The surface this binder covers is made mostly of loops, with the edge of a strand and a short stretch of helix alongside. It belongs to a bacterial dinitrogenase iron-molybdenum cofactor biosynthesis domain-containing protein. Arginines and lysines stud the patch, mixed with histidines, other polar residues and an exposed isoleucine.

The target sequence: MKIAVTSQNRRNITEHAGKCRKFWIYDIEQNRISGRTLLELPIEQSFHQSPPQQAHPLDTVQVLIAGSMGPGLQQRLAAKGIIALVTAETDPDQAVAAYLQGTLSPRGVACTHDHGHDDAHPHAHDH

The starting design, a 94-residue minibinder: SKYKKEYEETKDYLENIVSLLKELGISLKEFIDFGEKKGYKDYQMADKFYDYYLKKKGLDEDLLLKIQQNYWSINDYGITDKEVLEIFEYYYLQ

Computed backbone of the complex, before any changes:
């Protein structure tokens, strides 16, 4: 099994998965990390720049982990059977280990729902 | 003005880029001239700038990444590189 992690600076999990061009590719054997390799893409091969119908260097991975990811990329990965995960974790090794243990928390929803009206209004109730 | 909506939506990212460029010793004019002089396809400015300056000795790679990421956030609003550079010129190079 192969797990990709976005890592534009090669040290941390980075945001903007569709524009990222550097990924740690983790090889997983018997539910353990057996190694990792840096994949670097030319600009034209980022998900943002590449056509979704063409073969992509990341088509061979089973999981992609990133700091953020747009819904278009999530849909593109799902169509290829790739599990897309967004996390607040910044250490690639820790994120992969947590995924393998079933403890990797997805990044929470930014807004739960309480925005049907003006924010200045919630304090208008004087009773 | 021509880009008021785009400016207001992305003002924090624009200001972060200006501050980060100053910290690197790169003027905003140099940044704009880089984008105009290189004639890149749209949505490639952040990558071309990062790749070019990453090869320069003595520059902080983490600051370059922060510029790239703030610029990508602006592009996520559908604002083209030409429009971003015009916004910088109009609102920050008076």
């Amino acid at each position: 099994m192969k797990i990709a992690v976005t890592s534009q600076n090669r040290r941390n999990i980075t945001e903007h998965a569709g524009k990222c061009r550097k990924f740690w590719i983790y090889d997983i054997e018997q539910n353990r990390i057996s190694g990792r390799t840096l994949l670097e893409l030319p600009i034209e091969q980022s998900f943002h720049q590449s056509p979704p119908q063409q073969a992509h260097p990341l088509d061979t991975v089973q999981v992609l982990i990133a700091g953020s990811m747009g819904p278009g990329l999530q849909q593109r990965l799902a169509a290829k059977g790739i599990i897309a995960l967004v996390t607040a974790e910044t250490d690639p090794d820790q994120a992969v280990a947590a995924y393998l243990q079933g403890t990797l928390s997805p990044r929470g929803v930014a807004c739960t729902h309480d925005h049907g009206h003006d924010d200045a209004h919630p304090h208008a109730h004087d009773h | 003005s021509k880009y008021k909506k785009e400016y207001e939506e992305t003002k924090d990212y624009l200001e972060n880029i200006v501050s980060l460029l100053k910290e690197l010793g790169i003027s905003l004019k140099e940044f704009i001239d880089f984008g105009e002089k290189k004639g890149y396809k749209d949505y490639q400015m952040a990558d071309k700038f990062y790749d070019y300056y990453l090869k320069k000795k003595g520059l902080d790679e983490d600051l370059l990444l922060k510029i790239q990421q703030n610029y990508w956030s602006i592009n996520d609003y559908g604002i083209t590189d030409k429009e971003v550079l015009e916004i910088f010129e109009y609102y920050y190079l008076q």

The binder meets the target through its third and fourth helices and the loop just before the third. Every structure here is computed, and every verdict on binding is a prediction drawn from a modeled interface, not a measurement. Each round applies a set of swaps to the running best, which at first is the starting design.

Round one makes Gln44Tyr, Tyr50Phe and Leu54Ile. The binder's Gln44, in the loop, rests against target Ile43, while Tyr50 and Leu54, on helix 3, only graze target Gln8 and Lys22, respectively. In simulations of the complex, this variant is predicted to bind about as favorably as the running best, so the start stays. Tyr44 adds contact with target Gln49, Phe50 settles against target Gln8 and Asn9, and Ile54 has no steady partner. The binder's Asp62 and Gln69 also gain hydrogen bonds, but more contacts need not mean better predicted binding.

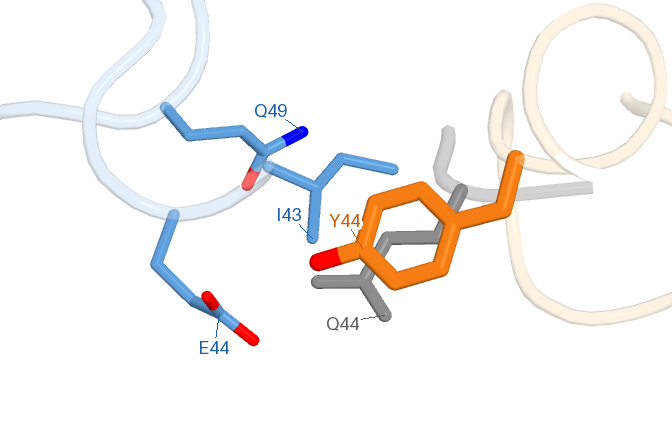
Gln44Tyr beside target Ile43, Glu44 and Gln49, with the old side chain in gray, the new one in orange and target residues in blue. The close-ups each come from a single predicted structure, whose polar contacts are dashed; only those that persist from model to model count as bonds in the text.

Round two tries Asp51Ala, Leu54Phe and Asn75His. Asp51, on helix 3, forms a salt bridge (a pairing of opposite charges) with target Arg21. Leu54 and Asn75 merely brush target Lys22 and Lys19. Predicted affinity worsens, and the variant is dropped. It has no dependable pose from which to read contacts, but alanine cannot pair with arginine, making the lost bridge a plausible cause.

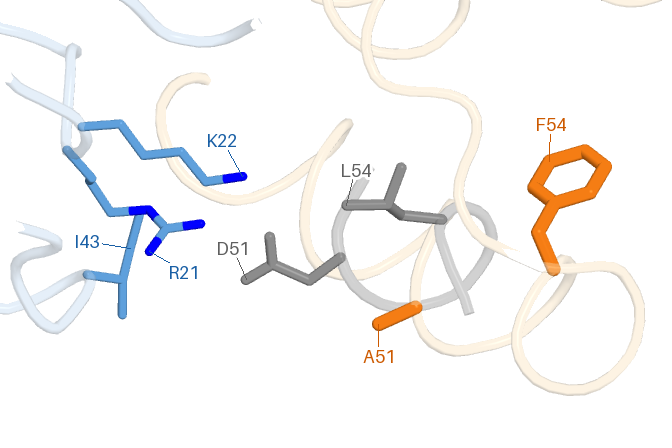
Asp51Ala and Leu54Phe near target Arg21, Lys22 and Ile43.

Round three brings Asp47Glu, Glu61Arg and Asp62Glu. Asp47, on helix 3, bridges to target Arg21 and leans on target Ile43. On helix 4, Glu61 and Asp62 pair with target Arg10 and Arg11. The modeled grip is far looser than before, with no clear placement on the target. Putting arginine opposite arginine probably repels, though lengthening the two aspartates could also hurt.

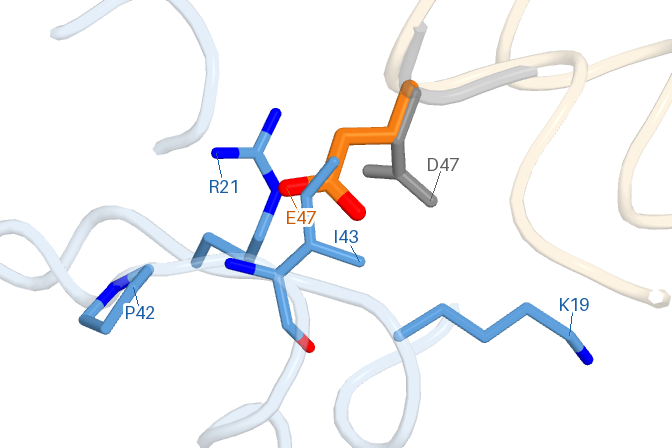
Asp47Glu among target Lys19, Arg21, Pro42 and Ile43.

Round four combines Gln44Glu, Asp62Leu and Gln69Asp. Gln44 lies on target Ile43, Asp62 pairs with target Arg11, and Gln69, on helix 4, skims target Thr14, Glu15 and His16. With these swaps, binding is expected to weaken sharply, and the complex becomes uncertain. Leucine gives up a salt bridge, and Asp69 would bring negative charge near target Glu15. Either might contribute.

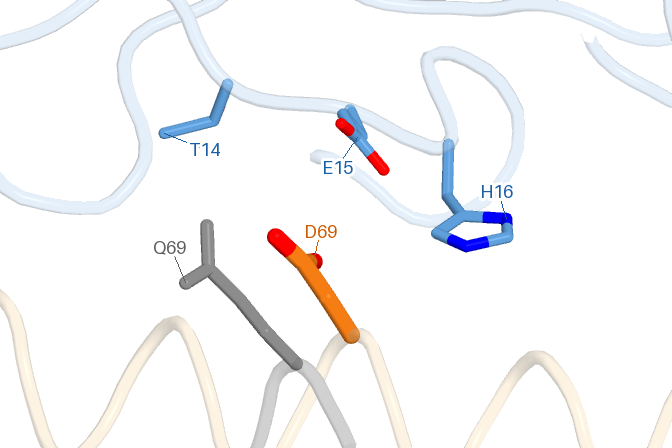
Gln69Asp next to target Thr14, Glu15 and His16.

Round five tests Asp51Ser, Asp62Leu and Gln69Arg, changing the partners of target Arg21 and Arg11 along with the glutamine near target Glu15. Predicted binding goes down steeply, and no reliable pose emerges. Arginine could in principle pair with that glutamate, but removing two acids from a positive surface likely costs more.

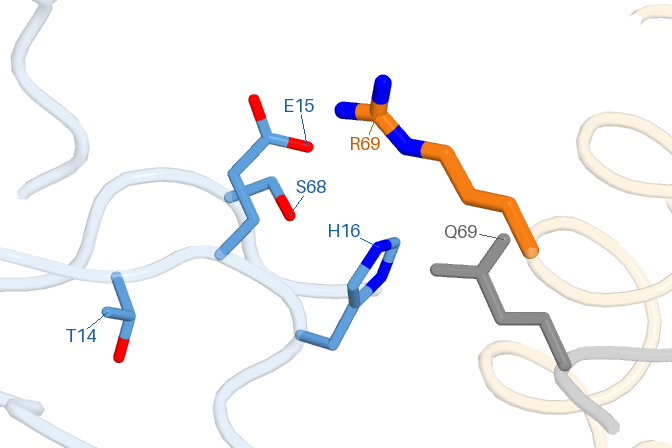
Gln69Arg near target Thr14, Glu15, His16 and Ser68.

Round six makes two swaps on helix 4, Glu61His and Gln68Tyr. Glu61 holds the bridge to target Arg10, and Gln68 has only glancing contact with target Gln8 and Arg21. The variant is predicted to bind much less favorably than the running best and finds no convincing position. Histidine cannot supply glutamate's negative charge, and the bulky tyrosine may also crowd the interface.

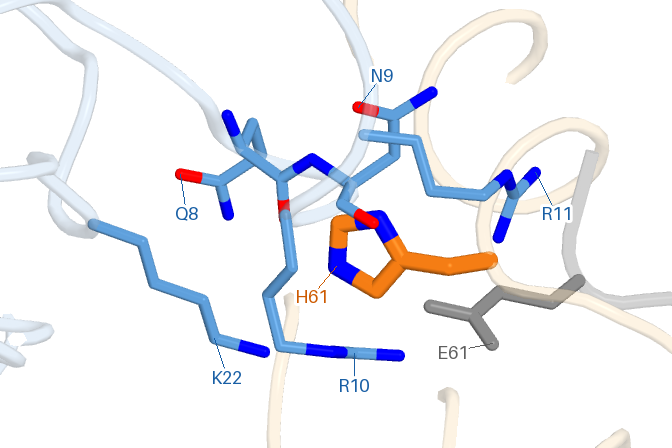
Glu61His facing target Gln8, Asn9, Arg10, Arg11 and Lys22.

Round seven pairs Asp51Leu with Glu61Asp, at the residues that bridge to target Arg21 and Arg10. Computed affinity worsens greatly, leaving the pose unresolved. Leucine removes one charge outright. Aspartate keeps the other but is one carbon shorter and may fall short of its partner, although this pair cannot tell us whether reach alone matters.

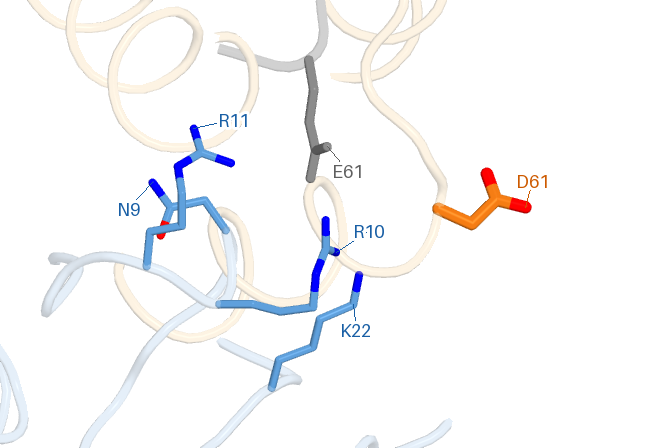
Glu61Asp beside target Asn9, Arg10, Arg11 and Lys22.

Round eight introduces Tyr43Lys, Asp62Glu and Asp76Trp. The binder's Tyr43, in the loop, makes a backbone hydrogen bond with target Gln49, while Asp62 pairs with target Arg11 and Asp76, on helix 4, with target Lys19. The predicted hold is much looser, and the model cannot place the binder with confidence. Trading an acid for a large ring while adding a lysine probably suits this basic patch poorly.

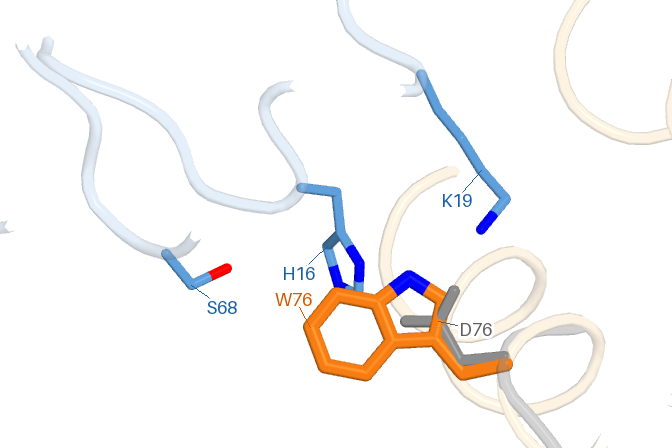
Asp76Trp near target His16, Lys19 and Ser68.

Round nine tries Asp51Glu, Leu54Met and Leu65Ala. Asp51 is a partner of target Arg21, Leu54 grazes target Lys22, and Leu65, on helix 4, lies against target Gln8 and Asn9. If these go in, binding is predicted to weaken severely, again without a trustworthy pose. All charges are preserved, so the cause may be geometric: a longer acid could misalign the bridge, or alanine could leave a gap. The starting design remains the running best.

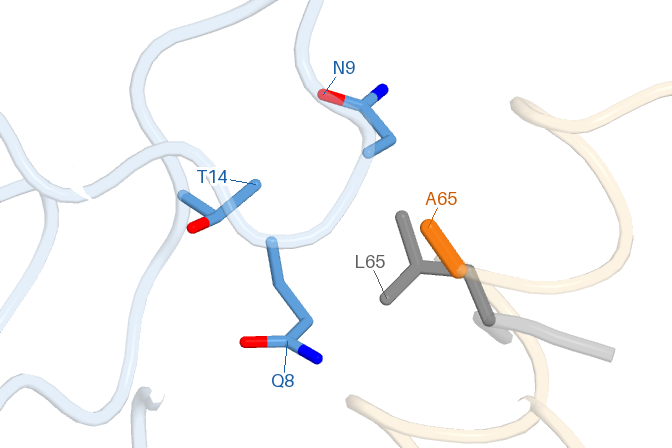
Leu65Ala by target Gln8, Asn9 and Thr14.

Round ten brings Lys55Glu, Leu65Ser and Ser73His. Lys55, on helix 3, has no lasting target contact. Leu65 covers target Gln8 and Asn9, and Ser73, on helix 4, hydrogen-bonds to target His16. Modeled binding goes up, and all three swaps are carried forward.

Ser65 still touches target Asn9, and His73 both bonds to target His16 and lies against it. Elsewhere, the binder's Tyr50 gains a hydrogen bond to target Lys22, while Glu61 adds a salt bridge to that lysine and contact with target Asn9. Glu55 has no steady partner, but its charge may complement the target from a distance. No swap can take sole credit, though a small residue at 65 is evidently tolerable, which shifts suspicion for round nine toward its other swaps.

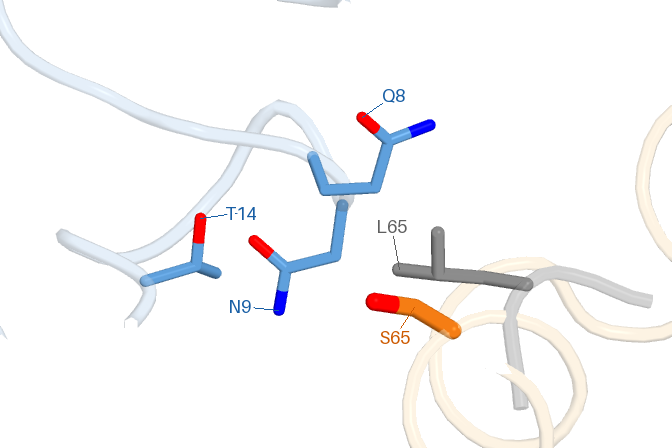
Leu65Ser by target Gln8, Asn9 and Thr14.

Round eleven moves to the binder's helix 1 with Glu6Arg, Leu14Gln and Glu15Asp. None of the three old residues keeps any contact with the target. The variant is predicted to bind more favorably than the running best and takes its place. The new side chains make no steady contacts either, so the interface does not explain the gain.

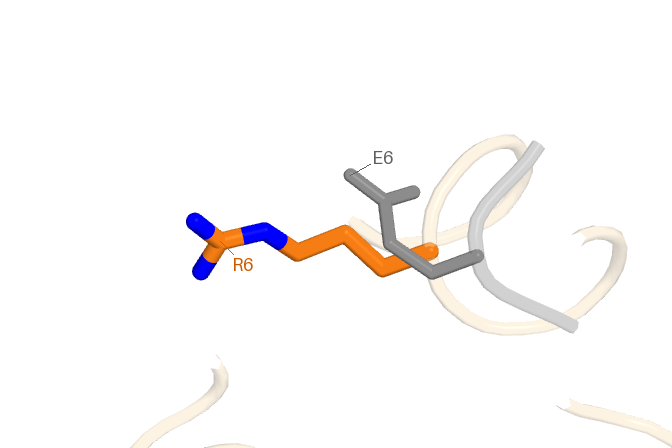
Glu6Arg, with no target residue near enough to be drawn.

Round twelve tests Leu54Ile, Glu61Gly and Gln68Ala. Leu54 still just brushes target Lys22. Glu61 now bridges to both target Arg10 and Lys22, and Gln68 sits against target Gln8 with a hydrogen bond. Predicted affinity worsens dramatically, and the variant is set aside with no secure pose. Leu54Ile was part of the neutral first round, so the lost polar contacts are likelier causes. Glycine also tends to destabilize helices.

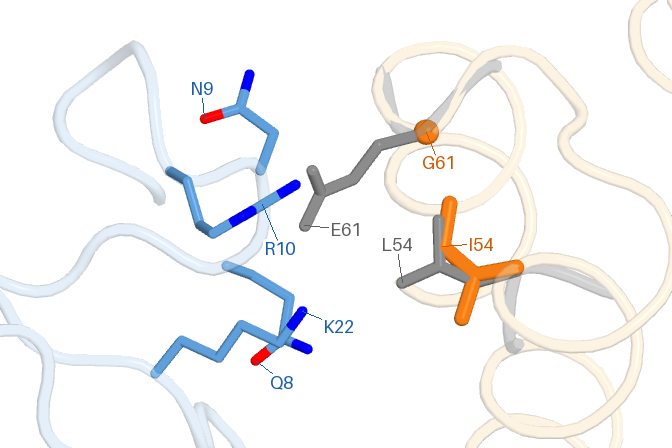
Glu61Gly and Leu54Ile near target Gln8, Asn9, Arg10 and Lys22.

Round thirteen makes Asp47Arg and Lys48Arg on helix 3. Both old residues rest on target Ile43, and Asp47 also bridges to target Arg21. The computed grip is far looser than before, and the binder's position is unclear. Lysine to arginine is a mild change, so the charge reversal facing target Arg21 is the more natural suspect.

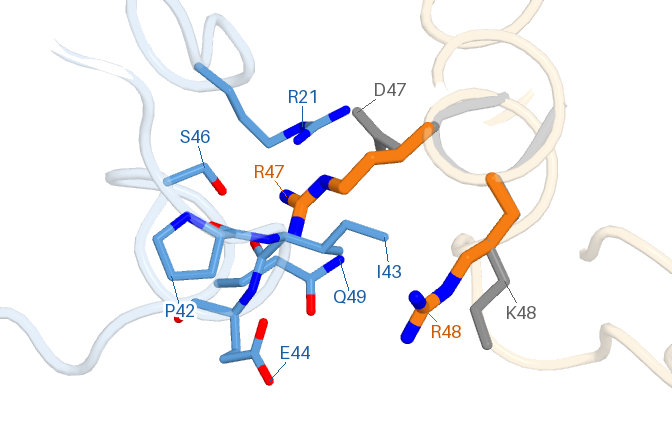
Asp47Arg and Lys48Arg around target Arg21, Ile43, Glu44 and Gln49.

Round fourteen combines Tyr43Asp and Lys56Glu. In the running best, the binder's Tyr43 only skims target Gln49, and Lys56, on helix 3, has no regular partner. With this pair introduced, binding is expected to improve, and both swaps are kept. Asp43 hydrogen-bonds to target His48 and makes a backbone hydrogen bond with target Gln49, while Glu56 stays out of steady contact. The gain could come from those bonds, from a more negative binder facing a positive patch, or from both.

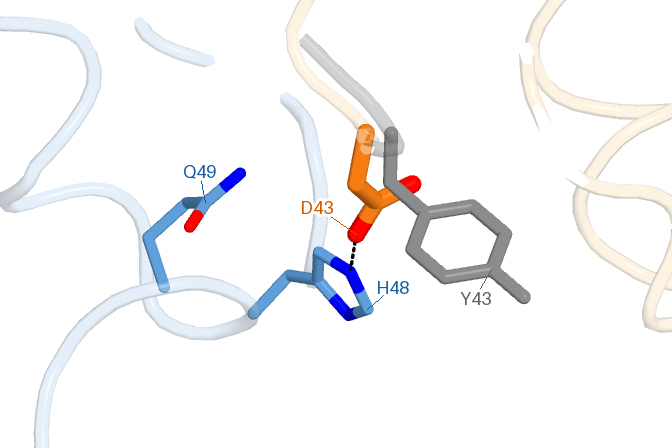
Tyr43Asp beside target His48 and Gln49.

Round fifteen tries Glu61Lys and Tyr77Asp on helix 4. Glu61 touches target Asn9 and bridges to target Arg10 and Lys22, whereas Tyr77 has no stable contact. Predicted binding drops a long way, no firm pose survives, and neither swap is kept. Lysine would put a positive charge between two others, a likely source of repulsion.

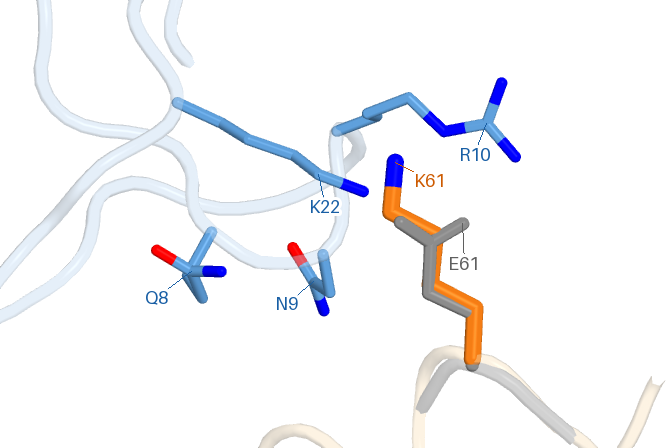
Glu61Lys facing target Gln8, Asn9, Arg10 and Lys22.

Round sixteen introduces Tyr13Phe, Gln69Arg and Tyr77Gln. Neither Tyr13, on helix 1, nor Tyr77 engages the target steadily, and Gln69 lightly touches target Gln8, Thr14 and Glu15. The variant is predicted to bind less favorably, so the running best stands. Arg69 does lie against target Thr14 and form a salt bridge with target Glu15, and Ser65 gains contact with target Gln8, but Lys48 leaves target Ile43. The added positive charge may be unwelcome overall, or the two tyrosines may support the binder's own fold.

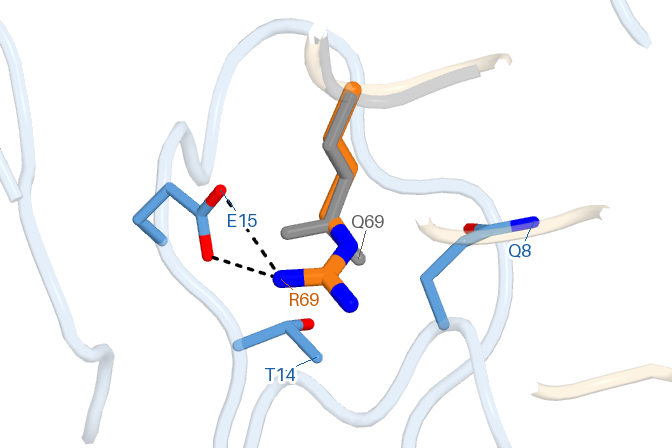
Gln69Arg next to target Gln8, Thr14 and Glu15.

Round seventeen pairs Gln44Phe with His73Lys. Gln44 rests on target Ile43, and His73 by now only grazes target Glu15. Modeled affinity holds about level, and the running best is unchanged. Phe44 touches both target Ile43 and Gln49, as tyrosine did, and Lys73 bridges to target Glu15. Meanwhile the binder's Asp43 loses its hydrogen bond to target His48, so gains and losses may cancel.

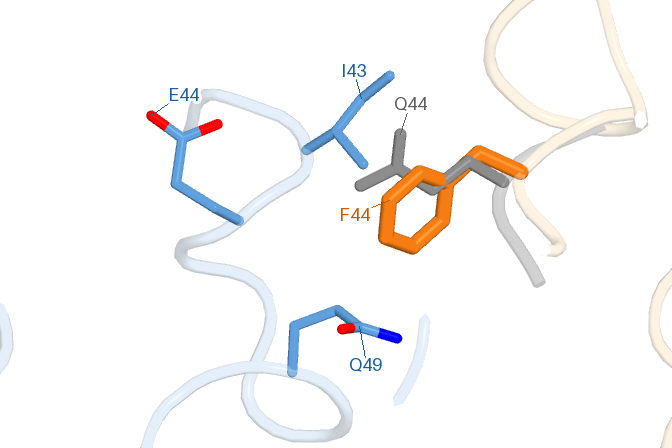
Gln44Phe beside target Ile43, Glu44 and Gln49.

Round eighteen makes Tyr50Gln and Trp72Thr. Tyr50 lies along target Lys22 and hydrogen-bonds to it and to the backbone of target Gln8. Trp72, on helix 4, spreads across target Gln8, His16, Lys19 and Cys20. The predicted grip is much looser than before, with no credible pose. Smaller side chains probably cannot replace the broad surfaces of these rings, though their separate contributions are unknown.

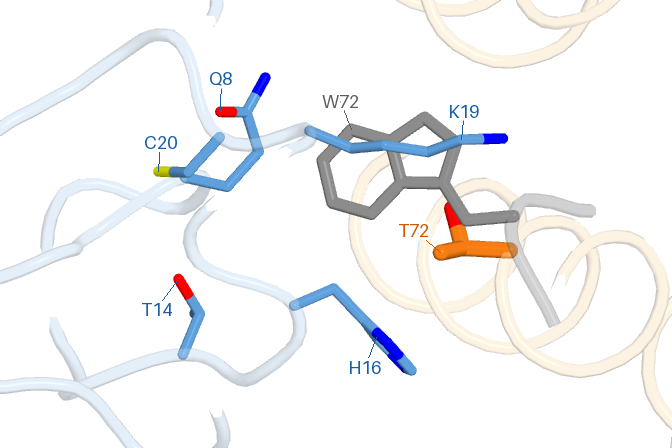
Trp72Thr among target Gln8, Thr14, His16, Lys19 and Cys20.

The overall best is the design from round fourteen, carrying Glu6Arg, Leu14Gln, Glu15Asp, Tyr43Asp, Lys55Glu, Lys56Glu, Leu65Ser and Ser73His. It is predicted to bind far better than the start, with a confidently modeled interface.

Its sequence: SKYKKRYEETKDYQDNIVSLLKELGISLKEFIDFGEKKGYKDDQMADKFYDYYLEEKGLDEDLLSKIQQNYWHINDYGITDKEVLEIFEYYYLQ

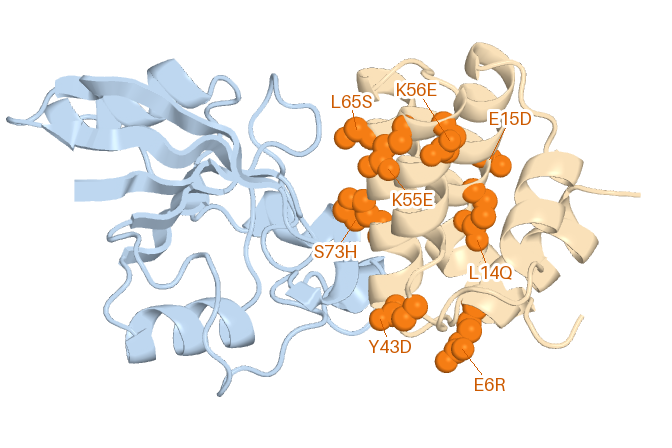
The final complex, with the target in pale blue, the binder in pale orange and the side chains that differ from the start as orange spheres.

Above all, the predictions favor acids facing this target's basic residues. The binder's Asp47 and Asp51 pair with target Arg21, Glu61 with target Arg10 and Lys22, Asp62 with target Arg11, and Asp76 with target Lys19. Every variant that altered one of these acids fared worse, even when the charge was kept, although each carried other swaps too.

Around them, the models favor aromatic and polar side chains: the binder's Trp72 over target Gln8, His16, Lys19 and Cys20, Tyr50 against target Lys22, and Gln68 bonded to target Gln8. A small serine at binder position 65 fits beside target Asn9, and an aspartate at 43 reaches target His48. The binder's Gln44, Asp47 and Lys48 cover target Ile43.

The predictions argue against neutralizing, reversing or resizing the paired acids, and against shrinking Tyr50 and Trp72 together. Variants with an aromatic ring at binder position 44, or a salt bridge from 69 or 73 to target Glu15, show no computed gain, so extra contacts there are a lower priority than keeping the existing charge pairs intact.